Designing a minibinder against a Branchiostoma SWIM domain protein

The site on zinc finger SWIM domain-containing protein 7-like, from Branchiostoma, poses a problem of mixed chemistry. Its mostly helical surface sets leucines and valines among glutamines and acidic side chains, so a binder has to cover nonpolar groups while leaving their polar neighbors with water or a partner. All structures and binding outcomes described here are computed predictions, and none has been measured.

Target sequence: MASGQLGTVATQLLLEVKHLYSRNSYLSDDLLSALQDVFGTSLLASLDIVDRKGVTHVTCPSGRHLYLVVGSSGRLYTCLPSGLYCPCSFFTYATLMRGESLVCKHVLAVQLSQAMGTFQHLTVSDEELVGLLMNKDTAQ

Starting binder, 88 residues: SKALKKNIKILLKAYSAFRVLVKRGKKKVALEVLDTVSKSIMESPDFKAFNDAQRKKILTGMLAIRFLIEEDDMTDERKKQLKEFLNN

The binder meets the target mainly through its first two helices and the loop between them. Each candidate adds mutations to the best binder so far, called the reference, and is compared with it.

The first candidate, V20K+L21V, alters helix 1, where V20 rests against target D30 and L31, and L21 against target E16. The pair is predicted to weaken binding and is dropped. No reliable pose emerges. Lysine may be a poor fit beside a target leucine despite the nearby acid, or the shorter valine may leave a gap.

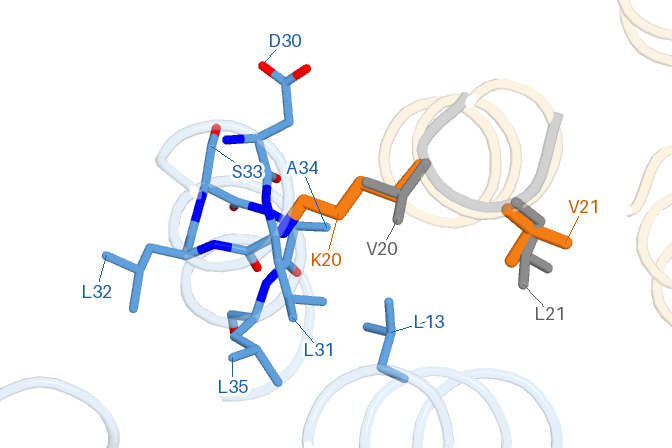
V20K+L21V laid onto the reference pose near target L13, D30 and L31, with old side chains gray, new ones orange and target residues blue. Each close-up shows one of several predicted models, with close polar atoms joined by dashes; only those that persist from model to model count as bonds in the text.

K26H+V29L+T36L+S40L changes the loop and helix 2. K26 forms a salt bridge with target E16, while V29, T36 and S40 touch target Q12, T8 and Q5, respectively. This set is predicted to diminish binding, so the starting design stays. Its placement is uncertain, but giving up a salt bridge and facing polar residues with leucines are both plausible costs.

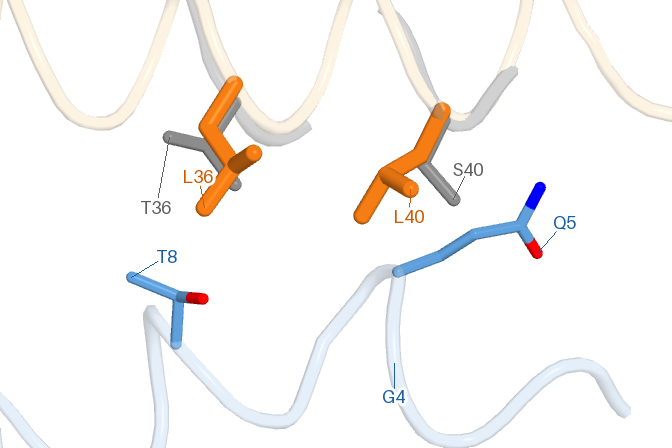
S40L and T36L overlaid on the reference pose beside target G4, Q5 and T8.

In K13G+A14L+V33T, the original K13 lies against target L6 and D37, A14 grazes target L6 and V9, and V33 meets target T8, V9 and Q12. The combination is predicted to destabilize the complex and is set aside. Without a dependable pose, the loss of lysine, the bulk of leucine and the polarity of threonine cannot be told apart as causes.

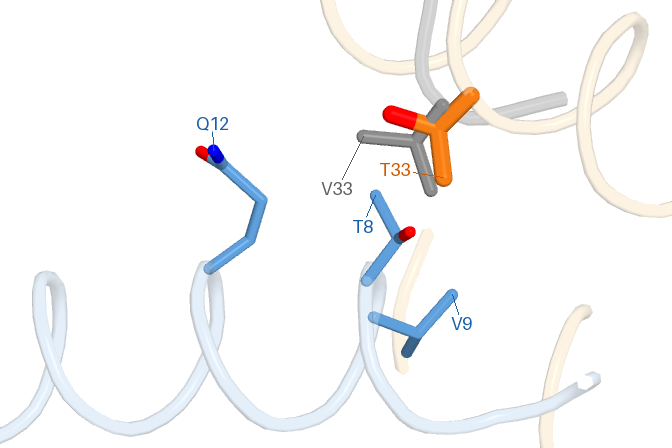
V33T with target T8, V9 and Q12.

Next comes N7Q+L21F+V33S. N7 only just reaches target Q5, L21 contacts target E16, and V33 sits against target T8, V9 and Q12. The candidate is predicted to strengthen binding and becomes the reference. Q7 hydrogen bonds to target Q5, F21 spreads across target Q12, L13 and E16, and S33 keeps only light contact. Binder K23 also settles against target D30. The ring's broader coverage is an attractive explanation, although no mutation is tested alone.

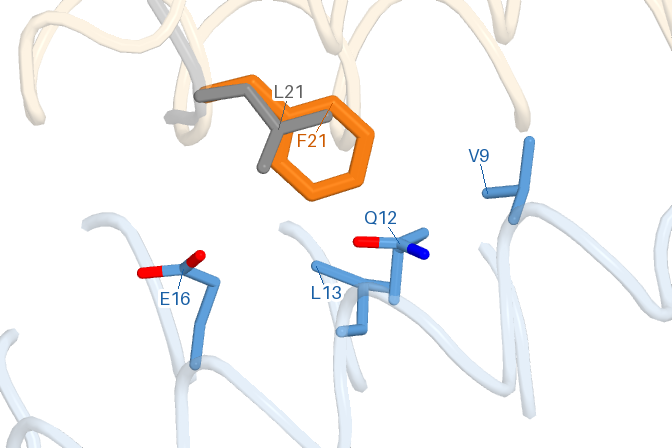
L21F with target V9, Q12, L13 and E16.

Q7E+R24S replaces the glutamine bonded to target Q5 and an arginine that pairs with target E16, touches target L20 and lies near the like charge of target R23. Together they are predicted to weaken binding greatly, and the reference stands. The pose is unresolved. Both mutations make the binder more negative, which may be unfavorable against an acidic site.

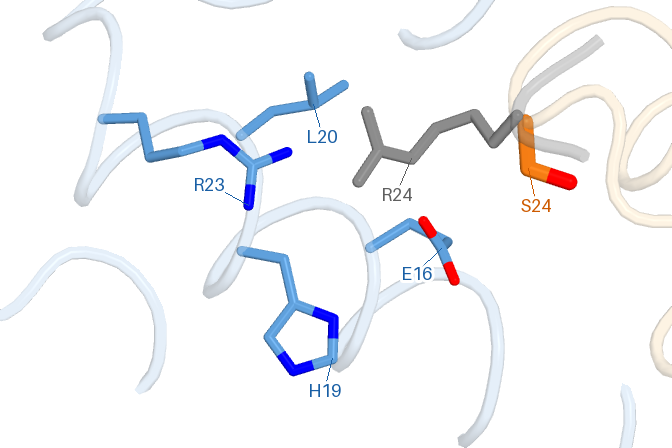
R24S placed on the reference pose among target E16, H19, L20 and R23.

A17G+R24S combines the same arginine replacement with removal of a helix 1 methyl group that touches target L13. This pair is predicted to boost binding, and both mutations are carried forward. S24 hydrogen bonds to target E16, G17 skims target V9, L13 and A34, and binder V20 gains contact with target E16. Serine may keep a polar partner for that acid while relieving repulsion from target R23. Since R24S is acceptable here, Q7E becomes the likelier cause of the preceding loss.

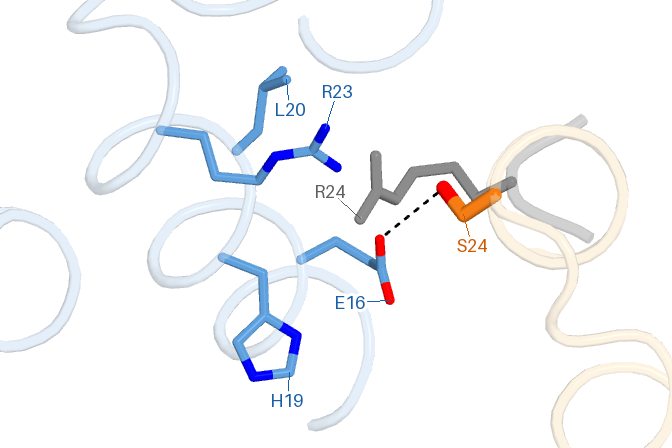
R24S with target E16, H19, L20 and R23.

S16P+V29I involves both interface helices. S16 fits against target A34 and hydrogen bonds to target D37, while V29 contacts target Q12. The mutations are predicted to destabilize the complex severely and are discarded. No trustworthy pose is available, but proline is the natural suspect, since it removes the hydroxyl and interrupts backbone hydrogen bonding in helix 1.

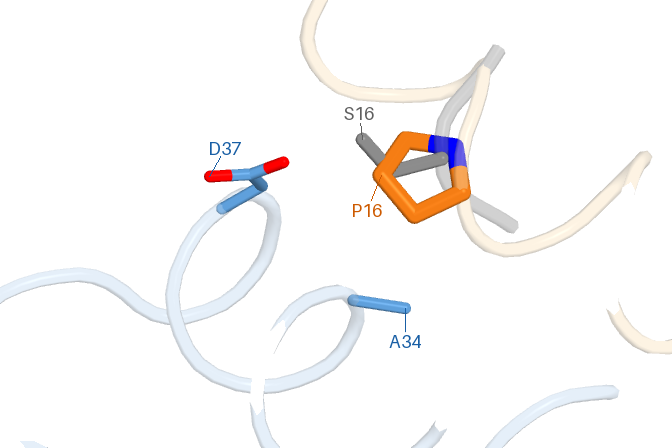
S16P superimposed on the reference pose next to target A34 and D37.

S16D+K79E changes two neighbors of target D37: the hydrogen-bonded S16, and K79, which brushes it from helix 5. This candidate is predicted to diminish binding sharply and is not kept. Its geometry is uncertain, though placing two new carboxylates near an aspartate would be expected to cause repulsion.

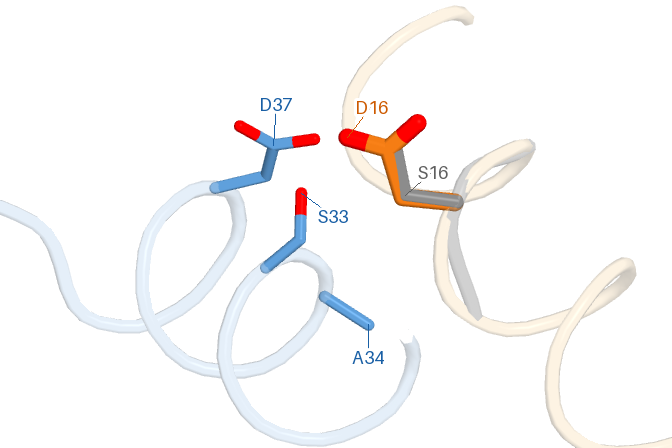
S16D laid onto the reference pose by target S33, A34 and D37.

A14L+S16H enlarges two small helix 1 residues, A14 at the edge of target L6 and V9, and S16 against target A34 and D37. The pair is predicted to weaken binding, leaving the reference in place. L14 now presses on target L6 and V9, and H16 hydrogen bonds to target S33 and D37. Further contacts form with target Q5 and V9, but binder V20 and F21 lose their packing against target E16, as does K23 against target D30. The added bulk may shift the helix, trading one part of the interface for another.

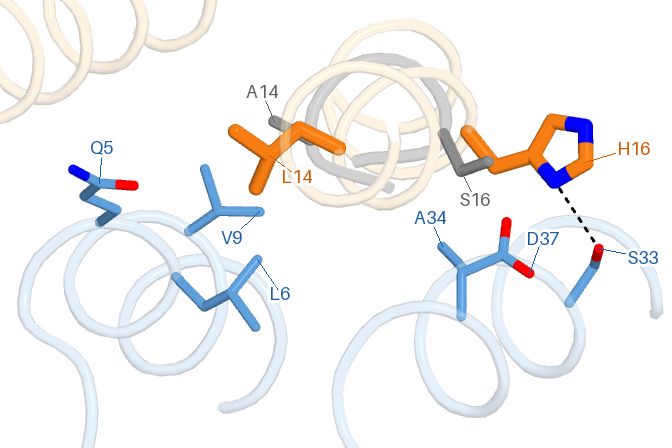
A14L+S16H with target L6, V9, S33, A34 and D37.

S16T+K26L adds a methyl group to the serine bonded to target D37 and replaces the loop lysine, which has a salt bridge to target E16 and a hydrogen bond to target H19. It is predicted to destabilize the complex markedly and is dropped, with no clear pose. Leucine can make neither polar interaction, and branched threonine may crowd the serine's place, so either could be responsible.

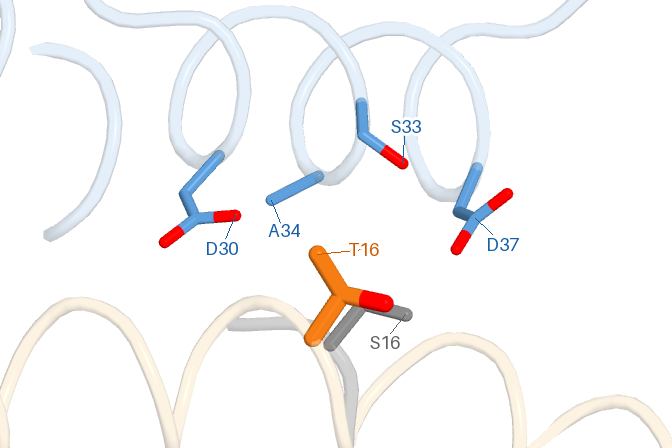
S16T overlaid on the reference pose near target D30, S33, A34 and D37.

In I10V+T36S+L63E+F67K, the original I10 touches target Q5 and L6, and T36 touches target T8. L63 and F67, in helix 4, have no persistent target contact. The set is predicted to stabilize the complex and becomes the reference. V10 keeps the same partners, S36 adds a hydrogen bond to target T8, and E63 and K67 remain outside the interface. The new bond may help, or charged residues may suit helix 4 better; the contacts do not settle it.

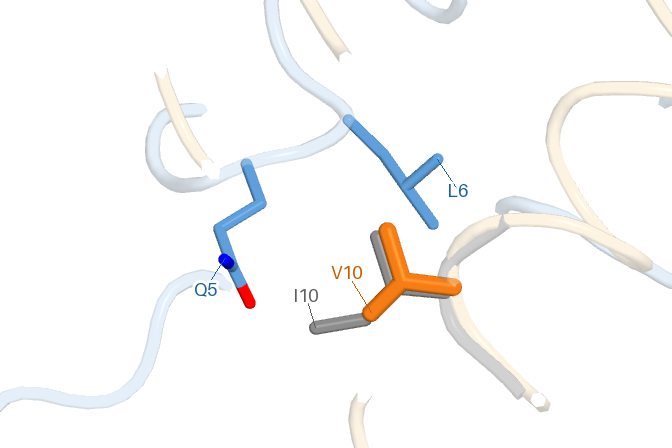
I10V with target Q5 and L6.

Q7R+K13A+V20I+K23M runs along helix 1. Q7 bonds to target Q5, K13 meets target L6 and D37, V20 sits among target L13, E16, D30 and L31, and K23 forms a salt bridge with target D30. Binding is predicted to stay about the same, and the reference is retained. R7 and A13 keep the old partners, I20 also reaches target A34, and M23 scarcely meets target D30. Added packing may offset the lost salt bridge, or each change may matter little.

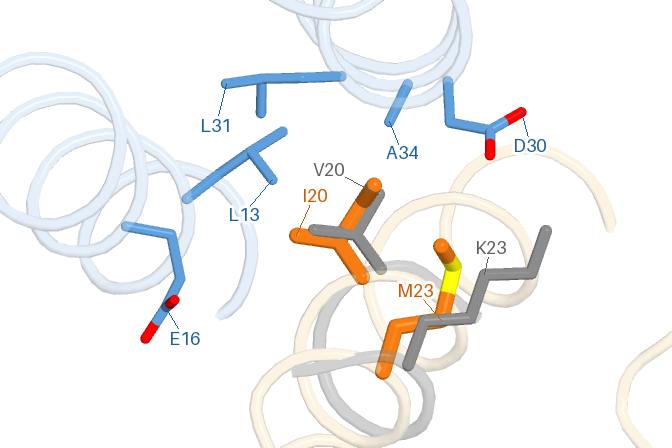
V20I and K23M with target L13, E16, D30, L31 and A34.

V20W+V29H+S40N replaces that same V20 along with V29 and S40, which contact target Q12 and Q5, respectively. The candidate is predicted to weaken binding substantially and is rejected. W20 reaches target L20 and hydrogen bonds to target E16, N40 stays on target Q5, and H29 nearly leaves target Q12. Meanwhile binder S24 loses its bond to target E16, and S16 and K23 lose packing against target A34 and D30. Tryptophan may wedge helix 1 away where isoleucine fits, though the other mutations could contribute.

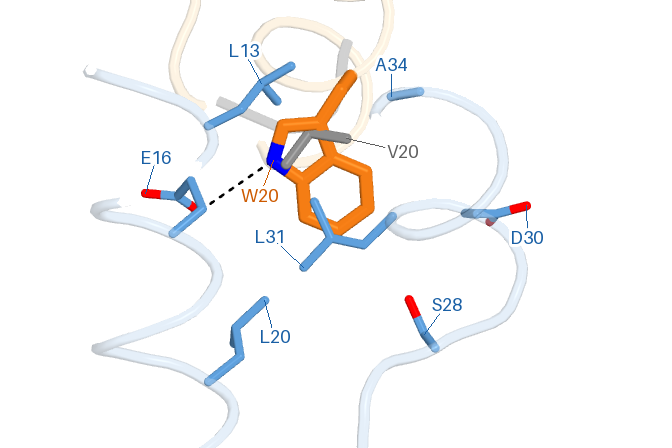
V20W with target L13, E16, L20, D30 and L31.

S36P+I41Y falls within helix 2, where S36 hydrogen bonds to target T8 and I41 makes glancing contact with target Q5. It is predicted to diminish binding greatly and is not adopted. The binder cannot be placed with confidence. Proline removes the hydroxyl and probably distorts the helix, while the effect of tyrosine remains unknown.

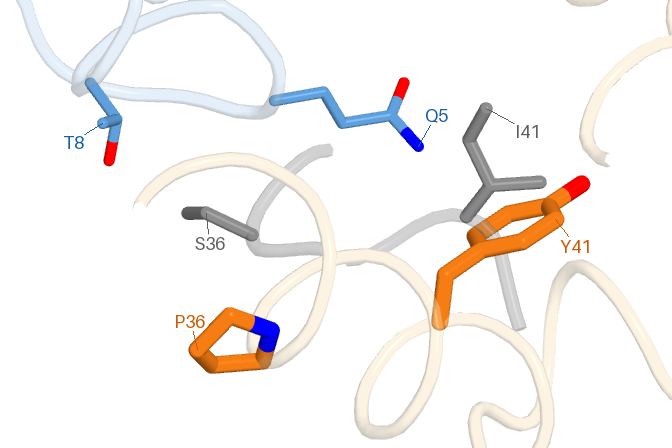
S36P+I41Y placed on the reference pose beside target Q5 and T8.

Q7N+G17A+S36T restores three starting residues. In the reference, Q7 and S36 bond to target Q5 and T8, and G17 lies lightly against target V9, L13 and A34. The reversal is predicted to leave binding essentially unchanged, so the reference holds. Both hydrogen bonds disappear, while A17 regains contact with target L13. Unless these effects cancel, the earlier gains probably owe more to the mutations that accompanied these three positions.

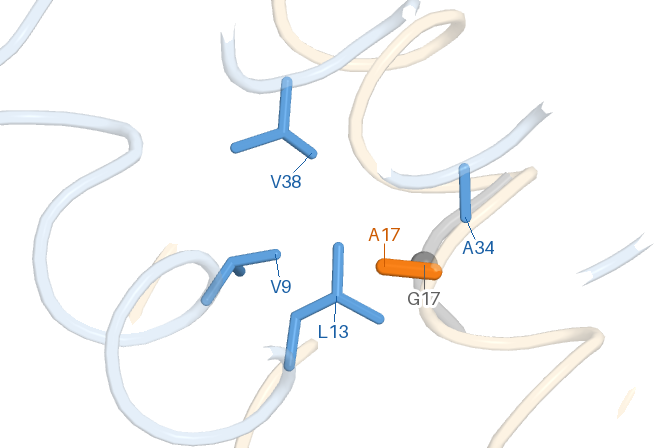
G17A with target V9, L13, A34 and V38.

K13R+V20E+K23E+S36T changes K13 beside target L6 and D37, V20 among target L13, E16, D30 and L31, K23 at its salt bridge with target D30, and S36 at target T8. It is predicted to destabilize the complex strongly and is discarded. No reliable pose results. Since S36T has just been tolerated, suspicion falls mainly on the glutamates facing target acids, although arginine is not cleared.

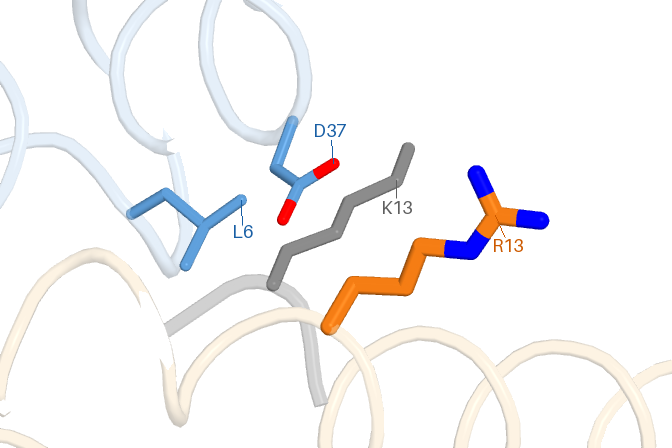
K13R superimposed on the reference pose with target L6 and D37.

In K13G+G17A+V37T, the outgoing K13 contacts target L6 and D37, G17 skims target V9, L13 and A34, and V37 grazes target Q5 and V9. Predicted binding is little changed, and the reference stays. G13 keeps only faint contact with target D37 and V38, A17 meets target L13, and T37 remains peripheral. The lysine thus seems dispensable here, which hints that A14L or V33T drove the earlier loss involving K13G, albeit in a different background.

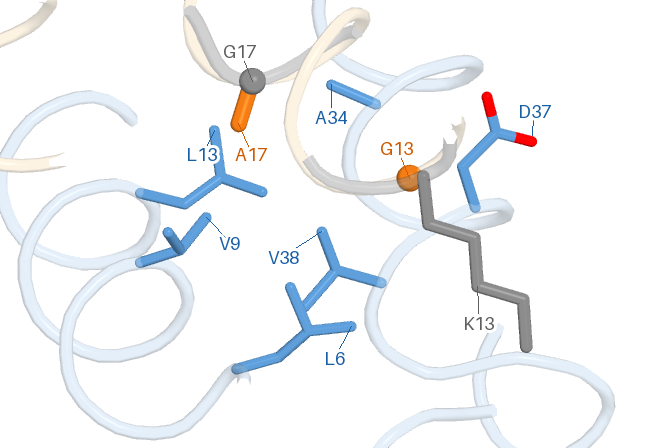
K13G and G17A with target L6, L13, D37 and V38.

V10I+S33G+V37P alters V10, which rests on target Q5 and L6, and two helix 2 residues in light contact: S33 near target T8, V9 and Q12, and V37 near target Q5 and V9. It is predicted to weaken binding severely and is dropped. All three new residues make only marginal contact, binder V20 and K26 lose packing against target E16, and S40 loses it against target Q5. Glycine and proline a turn apart probably disturb helix 2.

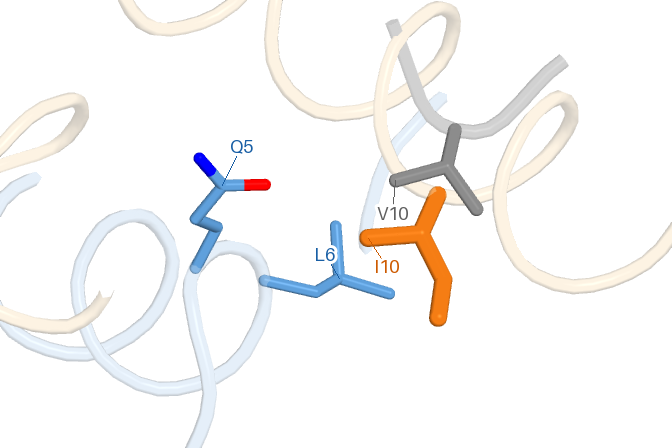
V10I with target Q5 and L6.

The best design overall is the reference established by I10V+T36S+L63E+F67K. Relative to the start it carries N7Q+I10V+A17G+L21F+R24S+V33S+T36S+L63E+F67K, a set that is predicted to strengthen binding greatly and gives a confidently modelled interface.

Final binder sequence: SKALKKQIKVLLKAYSGFRVFVKSGKKKVALESLDSVSKSIMESPDFKAFNDAQRKKILTGMEAIRKLIEEDDMTDERKKQLKEFLNN

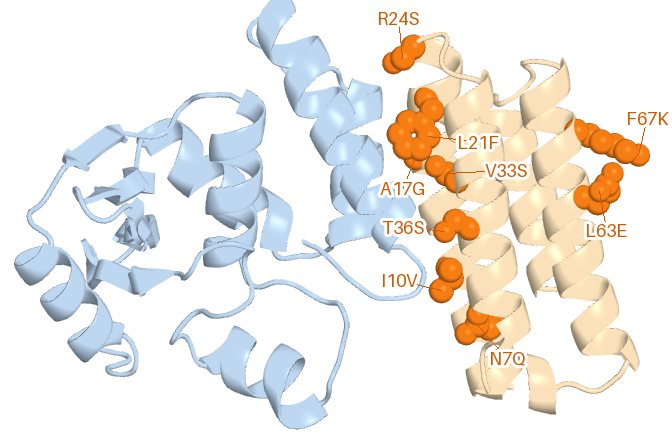
The whole final complex, with the target pale blue, the binder pale orange and side chains that differ from the start as orange spheres.

The predictions favor a nonpolar center on binder helix 1. Phenylalanine at position 21 covers target V9, Q12, L13 and E16, and valine or isoleucine at 20 fits against target L13 and L31. Around this center they favor hydrogen bond donors and positive charges facing the acids: binder S16 and K79 at target D37, S24 and K26 at target E16, and K23 at target D30, though the last gives way to methionine in one neutral combination. Modest side chains complete the interface, with binder V10 on target Q5 and L6, V29 on target Q12, serine or threonine at 36 on target T8, and S40 on target Q5. Binder position 7 accepts glutamine, asparagine or arginine, 13 can be small, and 17 takes glycine or alanine.

The predictions disfavor new acidic residues on the binding face, proline in either interface helix, and large increases in bulk at binder positions 14, 16 and 20, even when these add local contacts. Every candidate that replaces binder S16 or K26 is predicted to weaken binding, so both are worth keeping. Because the mutations always come in groups, these preferences for individual positions remain inferences.